Scientist: The target is a PIN domain-containing protein from Spirosoma: MNIFLDTSSLFKLYFQENGSTELEQLFESQSIEQIYLSGLATIEFRSIVWRKVRMNEITAQNATLLLDAFDNDCSVYTLVLTDDSLLKLSRQLLDKYGQRGLRSLDAIQLASAISIKHDVQLFKTADDLLNTFFIVESLPVSIG

The starting antibody Fv, with each chain numbered sequentially: VH: QVQLQQPGAELVKPGASVKLSCKASGYSFTFYAIHWVKQRPGHGLEWIGEIGPEKDKVNYNEKIQKKATLTADKSSSTAFMQLSSLTSEDSAVYYCARTLLASVINVWGAGTTVTVSS VL: DILLTQSPAILSVSPGERVSFSCRASQSVDFQAHWYQQRTNGSPRLLIKYVDIKHSGIPSRFSGSGSGTDFTLSINSVESEDIANYYCQQNFTPERTFGSGTKLEIK

Backbone model:
């Protein structure tokens, strides 16, 4: 099967936290053939890591090791291109869901997920609001 | 279920090379790194290196003399370690093991016993 | 490069006793320390990951604790099937390091 991970779910593969064990079990129980990420993930991953340094949850040395690990793994991920077409869809999603709390970074994540809807069988996020928009857009969020 | 299959034994002469295999089954090979671990009789575990099958990324233990060359064949889901210029000090059990990306090693092969003897 | 030192090298106990295995890292590995069991003529198997998380199928008598540089594996009531070598391991750095090992013997 092919899976989409937003950055909040992706990060659980690199840092033991709530949900990490469940994600590892998913990979053990399912044959995952491709992992799709938004191109935004390459920025958001770094933002999460440096936030954890500012919050004293990890050291700067640990941060460097995590970033290097992610960079080395990027060759096995399939990144959704953030082009003008994707940005146009993101604007439309903001108009559609802005009153419900959709913001710009999550709009790019949602647009990325929608653009590959037919190639992916499972869409995962740890953000409850984004998960709601996955459901409304008929993106599978659980194995059925 | 998830398995790493290794041949049980290899007998080789000093100065020769041997190519050890590790065939993966029961999971998608792409997102897992294969690690190789040496254990001499009566000794502990020594990490040799890892290979990521999708892009042939290799990382070796820099603290030991390099005897190993790691490769992989995605189409057969098989990782390989070639050991060169063998001496009696290379007689050991060689394990392959896997990780999901850079995570914890959670599946081990049964090991290949390499005996270097004239 | 991170050195993991295990002590003692050999633990000799009676069945039903509690035992503790010690692992000390030469520098902090945060919570990225793991424990493996290796029975005679067997391959290693994962017992405890990330300091204190039992791997699937591991008996409840096994537990882990610690942080930073000092880690402990405990068996609260040793059984004869627990005769094995025990290794700690770290994945804080890309070059993974195994501890020197502790052999558990049953009297």
């Amino acid at each position: 099967m092919n899976i989409f991970l937003d950055t909040s779910s992706l990060f659980k593969l690199y840092f033991q936290e709530n949900g990490s064990t469940e994600l590892e079990q998913l990979f053990e129980s399912q044959s995952i053939e491709q992992i799709y990420l938004s191109g935004l993930a390459t920025i958001e991953f770094r933002s999460i890591v440096w936030r954890k340094v500012r919050m004293n949850e990890i050291t700067a040395q640990n941060a460097t090791l995590l970033l290097d690990a992610f960079d080395n793994d990027c060759s096995v991920y399939t990144l959704v291109l953030t082009d003008d077409s994707l940005l146009k869809l993101s604007r439309q999603l903001l108009d559609k869901y802005g009153q419900r709390g959709l913001r710009s970074l999550d709009a790019i994540q949602l647009a990325s997920a929608i653009s590959i809807k037919h190639d992916v069988q499972l869409f995962k996020t740890a953000d409850d609001l984004l998960n709601t928009f996955f459901i409304v857009e008929s993106l599978p969020v659980s194995i059925g | 279920q998830v398995q790493l299959q290794q041949p049980g034994a290899e007998l080789v002469k000093p100065g020769a090379s041997v190519k050890l295999s590790c065939k993966a089954s029961g999971y998608s090979f792409t997102f897992y790194a294969i690690h190789w671990v040496k254990q001499r009789p009566g000794h502990g575990l020594e990490w040799i290196g890892e290979i990521g099958p999708e892009k042939d990324k290799v990382n070796y233990n820099e603290k030991i003399q390099k005897k190993a060359t790691l490769t992989a064949d995605k189409s057969s889901s098989t990782a390989f370690m070639q050991l060169s210029s063998l001496t009696s000090e290379d007689s050991a059990v060689y394990y392959c093991a896997r990780t999901l990306l850079a995570s914890v090693i959670n599946v081990w092969g049964a090991g290949t016993t390499v005996t270097v003897s004239s | 490069d991170i050195l993991l030192t295990q002590s003692p090298a050999i633990l000799s106990v009676s069945p039903g006793e509690r035992v503790s295995f010690s692992c000390r890292a030469s520098q902090s590995v945060d919570f990225q320390a793991h424990w493996y069991q290796q029975r005679t003529n067997g391959s290693p198997r994962l017992l405890i990951k990330y300091v204190d998380i039992k791997h699937s199928g591991i008996p409840s008598r096994f537990s882990g604790s610690g942080s930073g540089t000092d880690f402990t594996l405990s068996i609260n009531s040793v059984e004869s099937e627990d005769i094995a070598n025990y290794y700690c391991q770290q994945n804080f750095t890309p070059e993974r390091t195994f501890g020197s090992g502790t052999k558990l013997e049953i009297k």

Colleague: All structures and outcomes here are computed, with each predicted complex judged at its interface, and nothing is measured.

Scientist: What happens with threonine in place of H:Ser28 on the heavy chain and isoleucine in place of L:Phe92 on the light chain?

Colleague: The pair is predicted to strengthen binding and becomes the baseline. In CDR-H1, threonine keeps serine's hydrogen bond to the target's Ile32 backbone, adds one to Ser31, and rests against Ile32. In CDR-L3, isoleucine covers the target's Asn62 and Leu65, as phenylalanine did. H:Arg98 also gains a salt bridge to Glu28. Neither mutation can be credited alone.

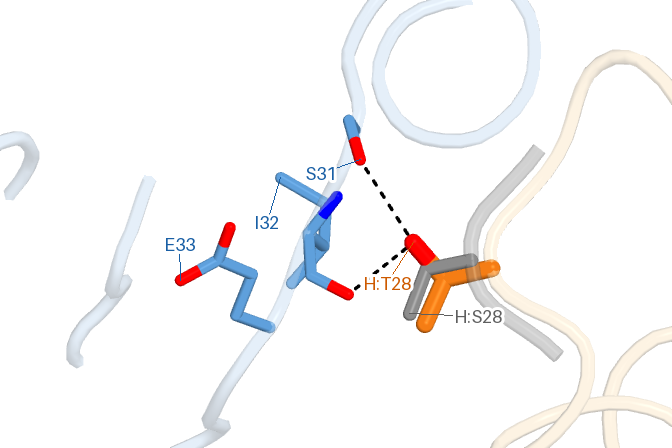
Threonine in place of H:Ser28 beside the target's Ser31, Ile32 and Glu33, with old side chain gray, new orange and target blue. Only one of the repeated predictions is pictured each time, with dashes for its possible hydrogen bonds; the description keeps to bonds found in a majority of the models.

Scientist: And tyrosine in place of H:Leu100, with leucine in place of L:Phe31?

Colleague: That mutant is far inferior by the score. Tyrosine keeps leucine's contact with the target's Phe27 and hydrogen-bonds to Glu28, but the H:Arg98 salt bridge disappears, as do hydrogen bonds from H:Thr28 and L:Ser28. The larger ring may crowd this part of CDR-H3. L:Phe31 only grazed the target's Glu57, and its replacement finds no lasting partner.

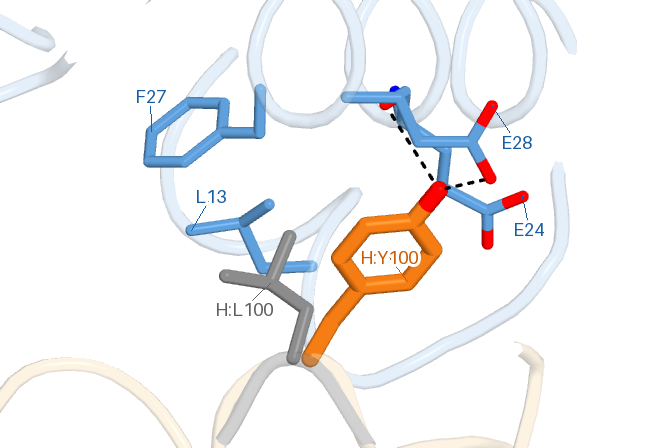
Tyrosine in place of H:Leu100, near the target's Glu24, Phe27 and Glu28.

Scientist: Suppose tyrosine in place of H:Leu100 comes with valine in place of H:Ser103.

Colleague: This is predicted to impair binding severely. The leucine lay against the target's Phe27 and the serine brushed Leu13, but the mutant cannot be placed reliably, so its contacts are unknown. Tyrosine is common to both setbacks, which casts suspicion on it without isolating it.

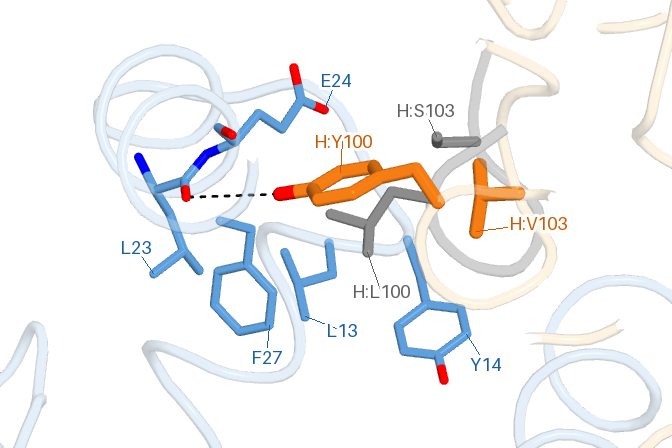
Tyrosine in place of H:Leu100 and valine in place of H:Ser103, with the target's Leu13, Tyr14 and Phe27.

Scientist: What about arginine in place of H:Tyr32, valine in place of H:Leu100 and tyrosine in place of H:Leu101?

Colleague: Together they are predicted to destabilize the complex, so the baseline stands. The antibody shifts. Arginine loses tyrosine's hydrogen bond to the target's Phe27 backbone, and valine leaves Phe27 for Glu24. H:Leu101 touched Leu13 and Asp73, whereas tyrosine keeps Leu13 and bonds to Gln16, Ser20 and Glu24. These polar gains apparently fail to repay the lost hold around Phe27.

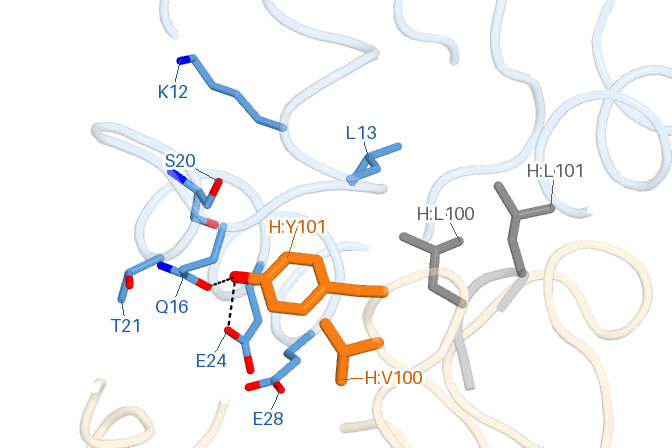
Tyrosine in place of H:Leu101 and valine in place of H:Leu100 near the target's Leu13, Gln16 and Glu24, with the old binder overlaid on the new pose.

Scientist: How does leucine in place of H:Phe31 fare alongside serine in place of H:Ala102?

Colleague: They are predicted to stabilize the complex, and both carry forward. Phenylalanine spread across the target's Ile32 through Ile35 and Val76, while leucine keeps just the isoleucines. Alanine scarcely reached Asp73, but serine hydrogen-bonds to it through both side chain and backbone. A hydroxyl suits a carboxylate, so that plausibly contributes, though the mutations aren't separated.

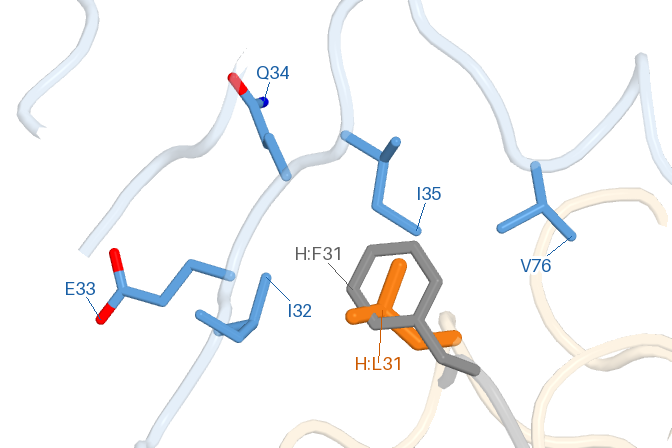
Leucine in place of H:Phe31, among the target's Ile32, Ile35 and Val76.

Scientist: What does aspartate in place of H:Lys55 do?

Colleague: It is predicted to be tolerated, with no real gain, and the baseline stays. Lysine in CDR-H2 leaned on the target's Ser75, and aspartate adds a hydrogen bond there. Meanwhile L:Ile92 loses touch with Leu65. A surface hydrogen bond competes with water, which may limit its worth.

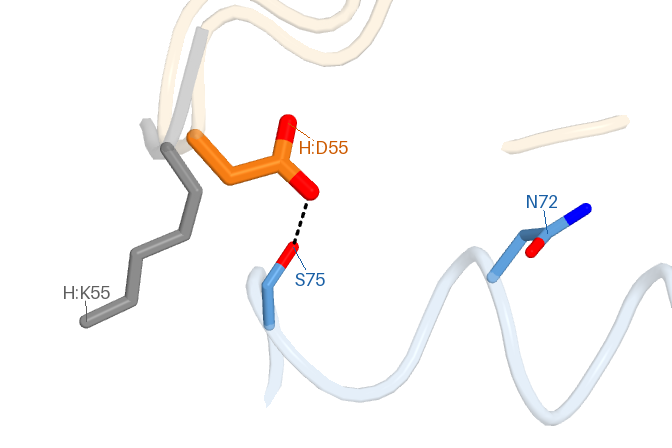
Aspartate in place of H:Lys55, beside the target's Asn72 and Ser75.

Scientist: And aspartate in place of H:Lys55 together with arginine in place of L:Phe31 and alanine in place of L:Thr93?

Colleague: This combination is superior by the score and becomes the baseline. Aspartate again bonds to the target's Ser75. Arginine, like the phenylalanine before it, has no stable partner, and alanine gives up most of threonine's contact with Leu65. Nearby, L:Gln32 gains a hydrogen bond to the target's Tyr14 backbone. Since aspartate alone was neutral, the light-chain mutations probably matter, but their own contacts don't explain why.

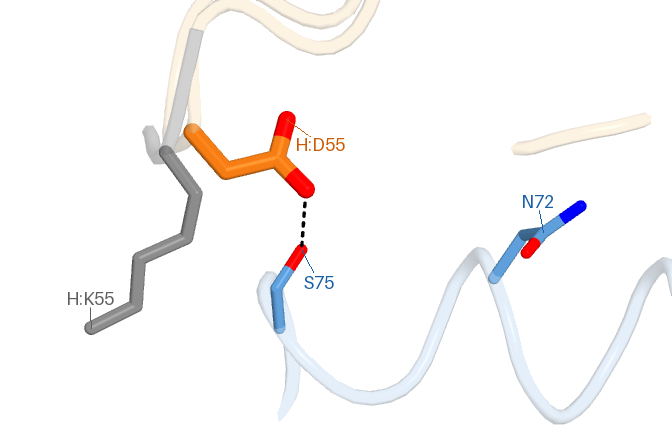
Aspartate in place of H:Lys55, with the target's Asn72 and Ser75.

Scientist: What about phenylalanine in place of L:Gln32?

Colleague: It is predicted to improve binding, and it is kept. Glutamine's bond to the target's Tyr14 backbone gives way to a ring nestled against Phe15, Ile58 and Leu66. Around it, L:Ile92 engages Leu65 and Leu66, and L:Asp30 bonds to Thr59. This mutation comes alone, so the credit is its own, and covering that hydrophobic patch is the likely reason.

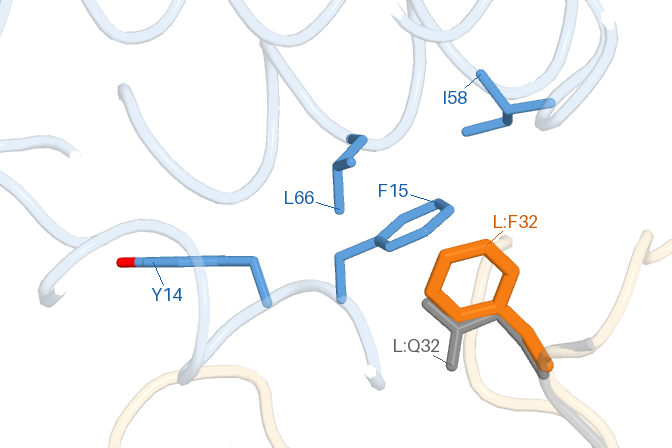
Phenylalanine in place of L:Gln32, among the target's Tyr14, Phe15, Ile58 and Leu66.

Scientist: How about asparagine in place of H:Thr28 and asparagine in place of L:His55?

Colleague: Predicted binding is essentially unchanged, so neither is adopted. On the heavy chain, asparagine keeps the bond to the target's Ile32 backbone and trades threonine's packing against Glu33 for a backbone hydrogen bond, seemingly an even exchange. Neither residue at L:55 holds on to the target.

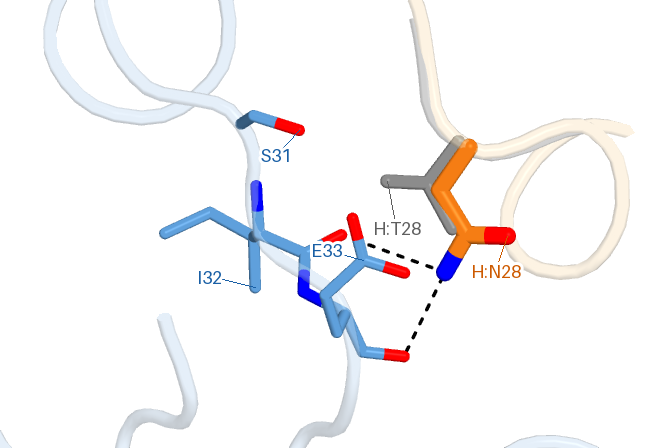
Asparagine in place of H:Thr28, beside the target's Ser31, Ile32 and Glu33.

Scientist: And isoleucine in place of L:Val29?

Colleague: The score finds it about equal, and valine remains. Both side chains merely skim the target's Asn62, so the extra carbon seems to have little to cover.

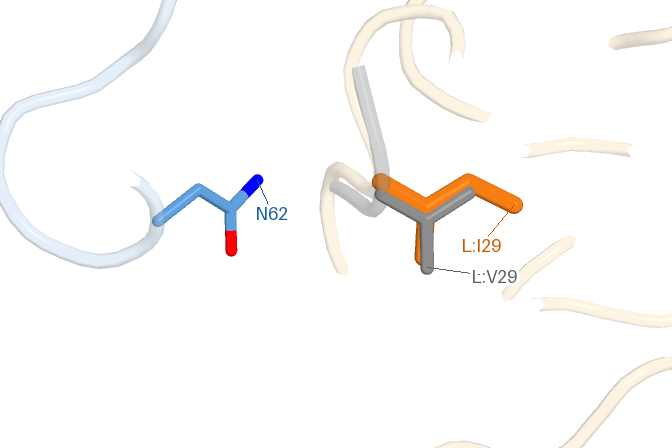
Isoleucine in place of L:Val29, near the target's Asn62.

Scientist: Take tyrosine in place of H:Asp55, valine in place of H:Leu101 and asparagine in place of L:Asp30.

Colleague: That set is predicted to weaken binding greatly. Tyrosine still touches the target's Ser75, and valine retains leucine's partners, Asp73, Val76 and Tyr77. The conspicuous change is in CDR-L1, where aspartate bonded to Thr59 and Asn62 and lay against Ile58, but asparagine bonds only to the Glu57 backbone. L:Phe32 also loses Ile58. That broken network is a plausible cause, though the other mutations may contribute.

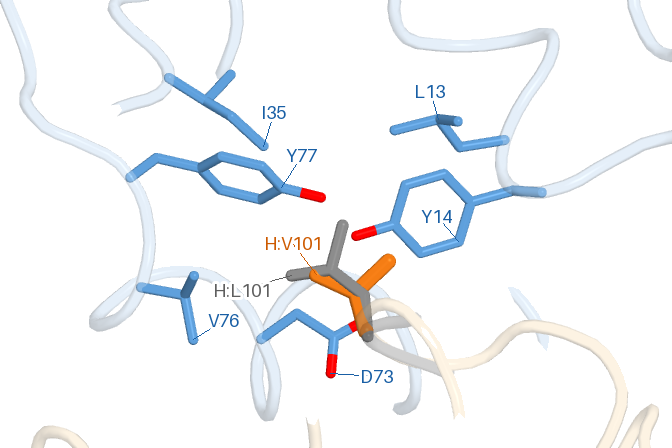
Valine in place of H:Leu101, with the target's Asp73, Val76 and Tyr77.

Scientist: What follows from valine in place of L:Phe32 and asparagine in place of L:Ile92?

Colleague: They are predicted to be highly damaging. Valine loses the ring's contacts with the target's Phe15, Ile58 and Leu66. Asparagine hydrogen-bonds to Asn62 but abandons isoleucine's contacts with Leu65 and Leu66. One residue seems too short and the other too polar to cover this patch.

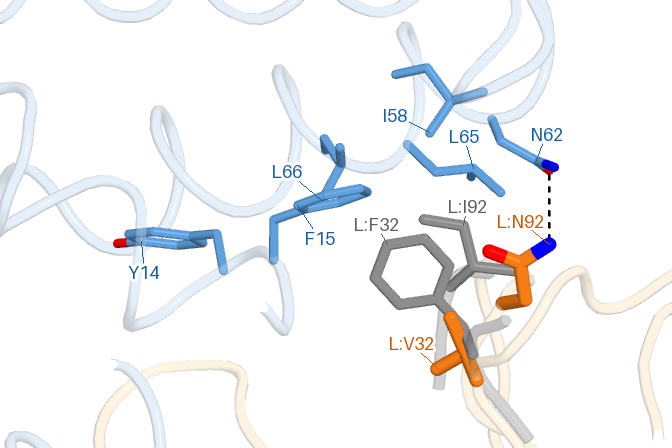
Asparagine in place of L:Ile92 and valine in place of L:Phe32, by the target's Phe15, Ile58, Asn62, Leu65 and Leu66.

Scientist: What about asparagine in place of H:Thr30 with isoleucine in place of H:Leu31?

Colleague: Predicted stability hardly moves, and the baseline holds. Threonine only brushed the target's Val76, whereas asparagine bonds to the Glu33 backbone. Isoleucine keeps leucine's Ile32 and Ile35 and adds Phe27 and Val76. Why these additions bring no gain isn't evident from the contacts.

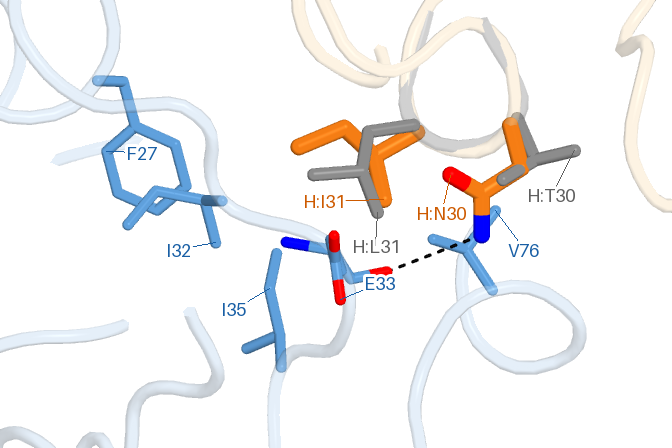
Isoleucine in place of H:Leu31 and asparagine in place of H:Thr30, near the target's Phe27, Ile32, Glu33 and Ile35.

Scientist: And serine in place of H:Thr28 with isoleucine in place of L:Val29?

Colleague: The pair is predicted to be tolerated but offers no advantage, so it is left behind. Serine stays against the target's Glu33 while losing the bond to the Ile32 backbone, and isoleucine again just skims Asn62. That backbone bond appears dispensable in this setting.

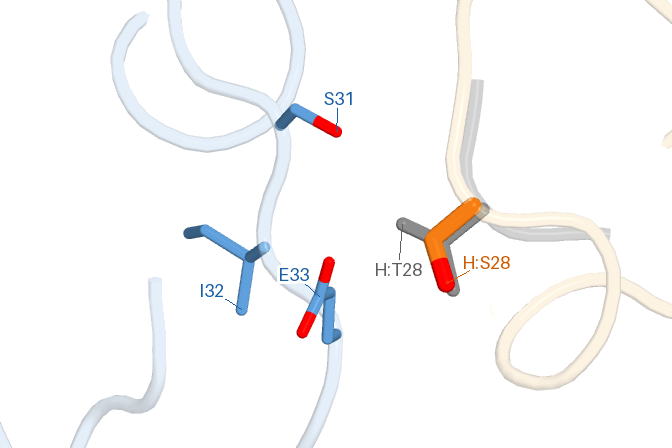
Serine in place of H:Thr28, beside the target's Ser31, Ile32 and Glu33.

Scientist: How does leucine in place of H:Tyr32 do with valine in place of L:Phe32?

Colleague: It is predicted to destabilize the complex sharply. The tyrosine only grazes the target's Phe27 in this baseline, and leucine makes no lasting contact. Valine again leaves Phe15, Ile58 and Leu66, while L:Asp30 and H:Ser102 each lose a hydrogen bond. Both mutants with this valine fare much worse, consistent with the ring being important.

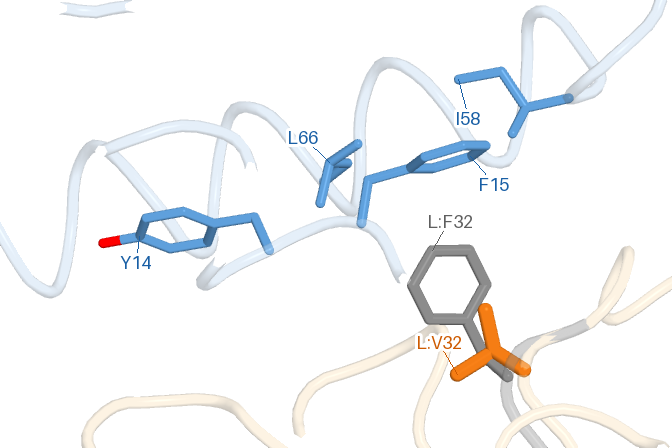
Valine in place of L:Phe32, with the target's Tyr14, Phe15, Ile58 and Leu66.

Scientist: Which design comes out best overall?

Colleague: The baseline established by phenylalanine in place of L:Gln32. It also carries H:Thr28, H:Leu31, H:Asp55, H:Ser102, L:Arg31, L:Ile92 and L:Ala93. It is far superior to the start by the score, and its interface is confidently predicted.

Its sequence is: VH: QVQLQQPGAELVKPGASVKLSCKASGYTFTLYAIHWVKQRPGHGLEWIGEIGPEDDKVNYNEKIQKKATLTADKSSSTAFMQLSSLTSEDSAVYYCARTLLSSVINVWGAGTTVTVSS VL: DILLTQSPAILSVSPGERVSFSCRASQSVDRFAHWYQQRTNGSPRLLIKYVDIKHSGIPSRFSGSGSGTDFTLSINSVESEDIANYYCQQNIAPERTFGSGTKLEIK

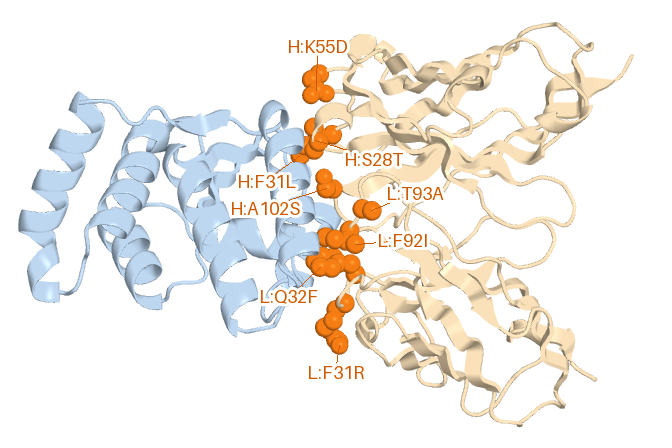
The final complex, with target pale blue, binder pale orange and side chains that differ from the start as orange spheres.

Scientist: So what does this target want from a binder?

Colleague: The predictions favor hydrophobic cover for the target's Phe15, Ile58, Leu65 and Leu66, from an aromatic ring at L:32 and a nonpolar side chain at L:92. Beside them, they favor L:Asp30 bonding to Thr59 and Asn62. On the heavy chain, they favor leucine at H:100 against Phe27, leucine at H:101 against Val76 and Tyr77, a hydroxyl at H:102 for Asp73, and leucine or isoleucine at H:31 against Ile32 and Ile35. H:28 accepts several small polar residues, and H:55 either lysine or aspartate.

They disfavor shrinking L:Phe32, making L:Ile92 polar, replacing L:Asp30 with asparagine, and putting tyrosine at H:100, although each of those comes with other mutations. Extra hydrogen bonds are not predicted to help reliably, least of all when they cost hydrophobic packing.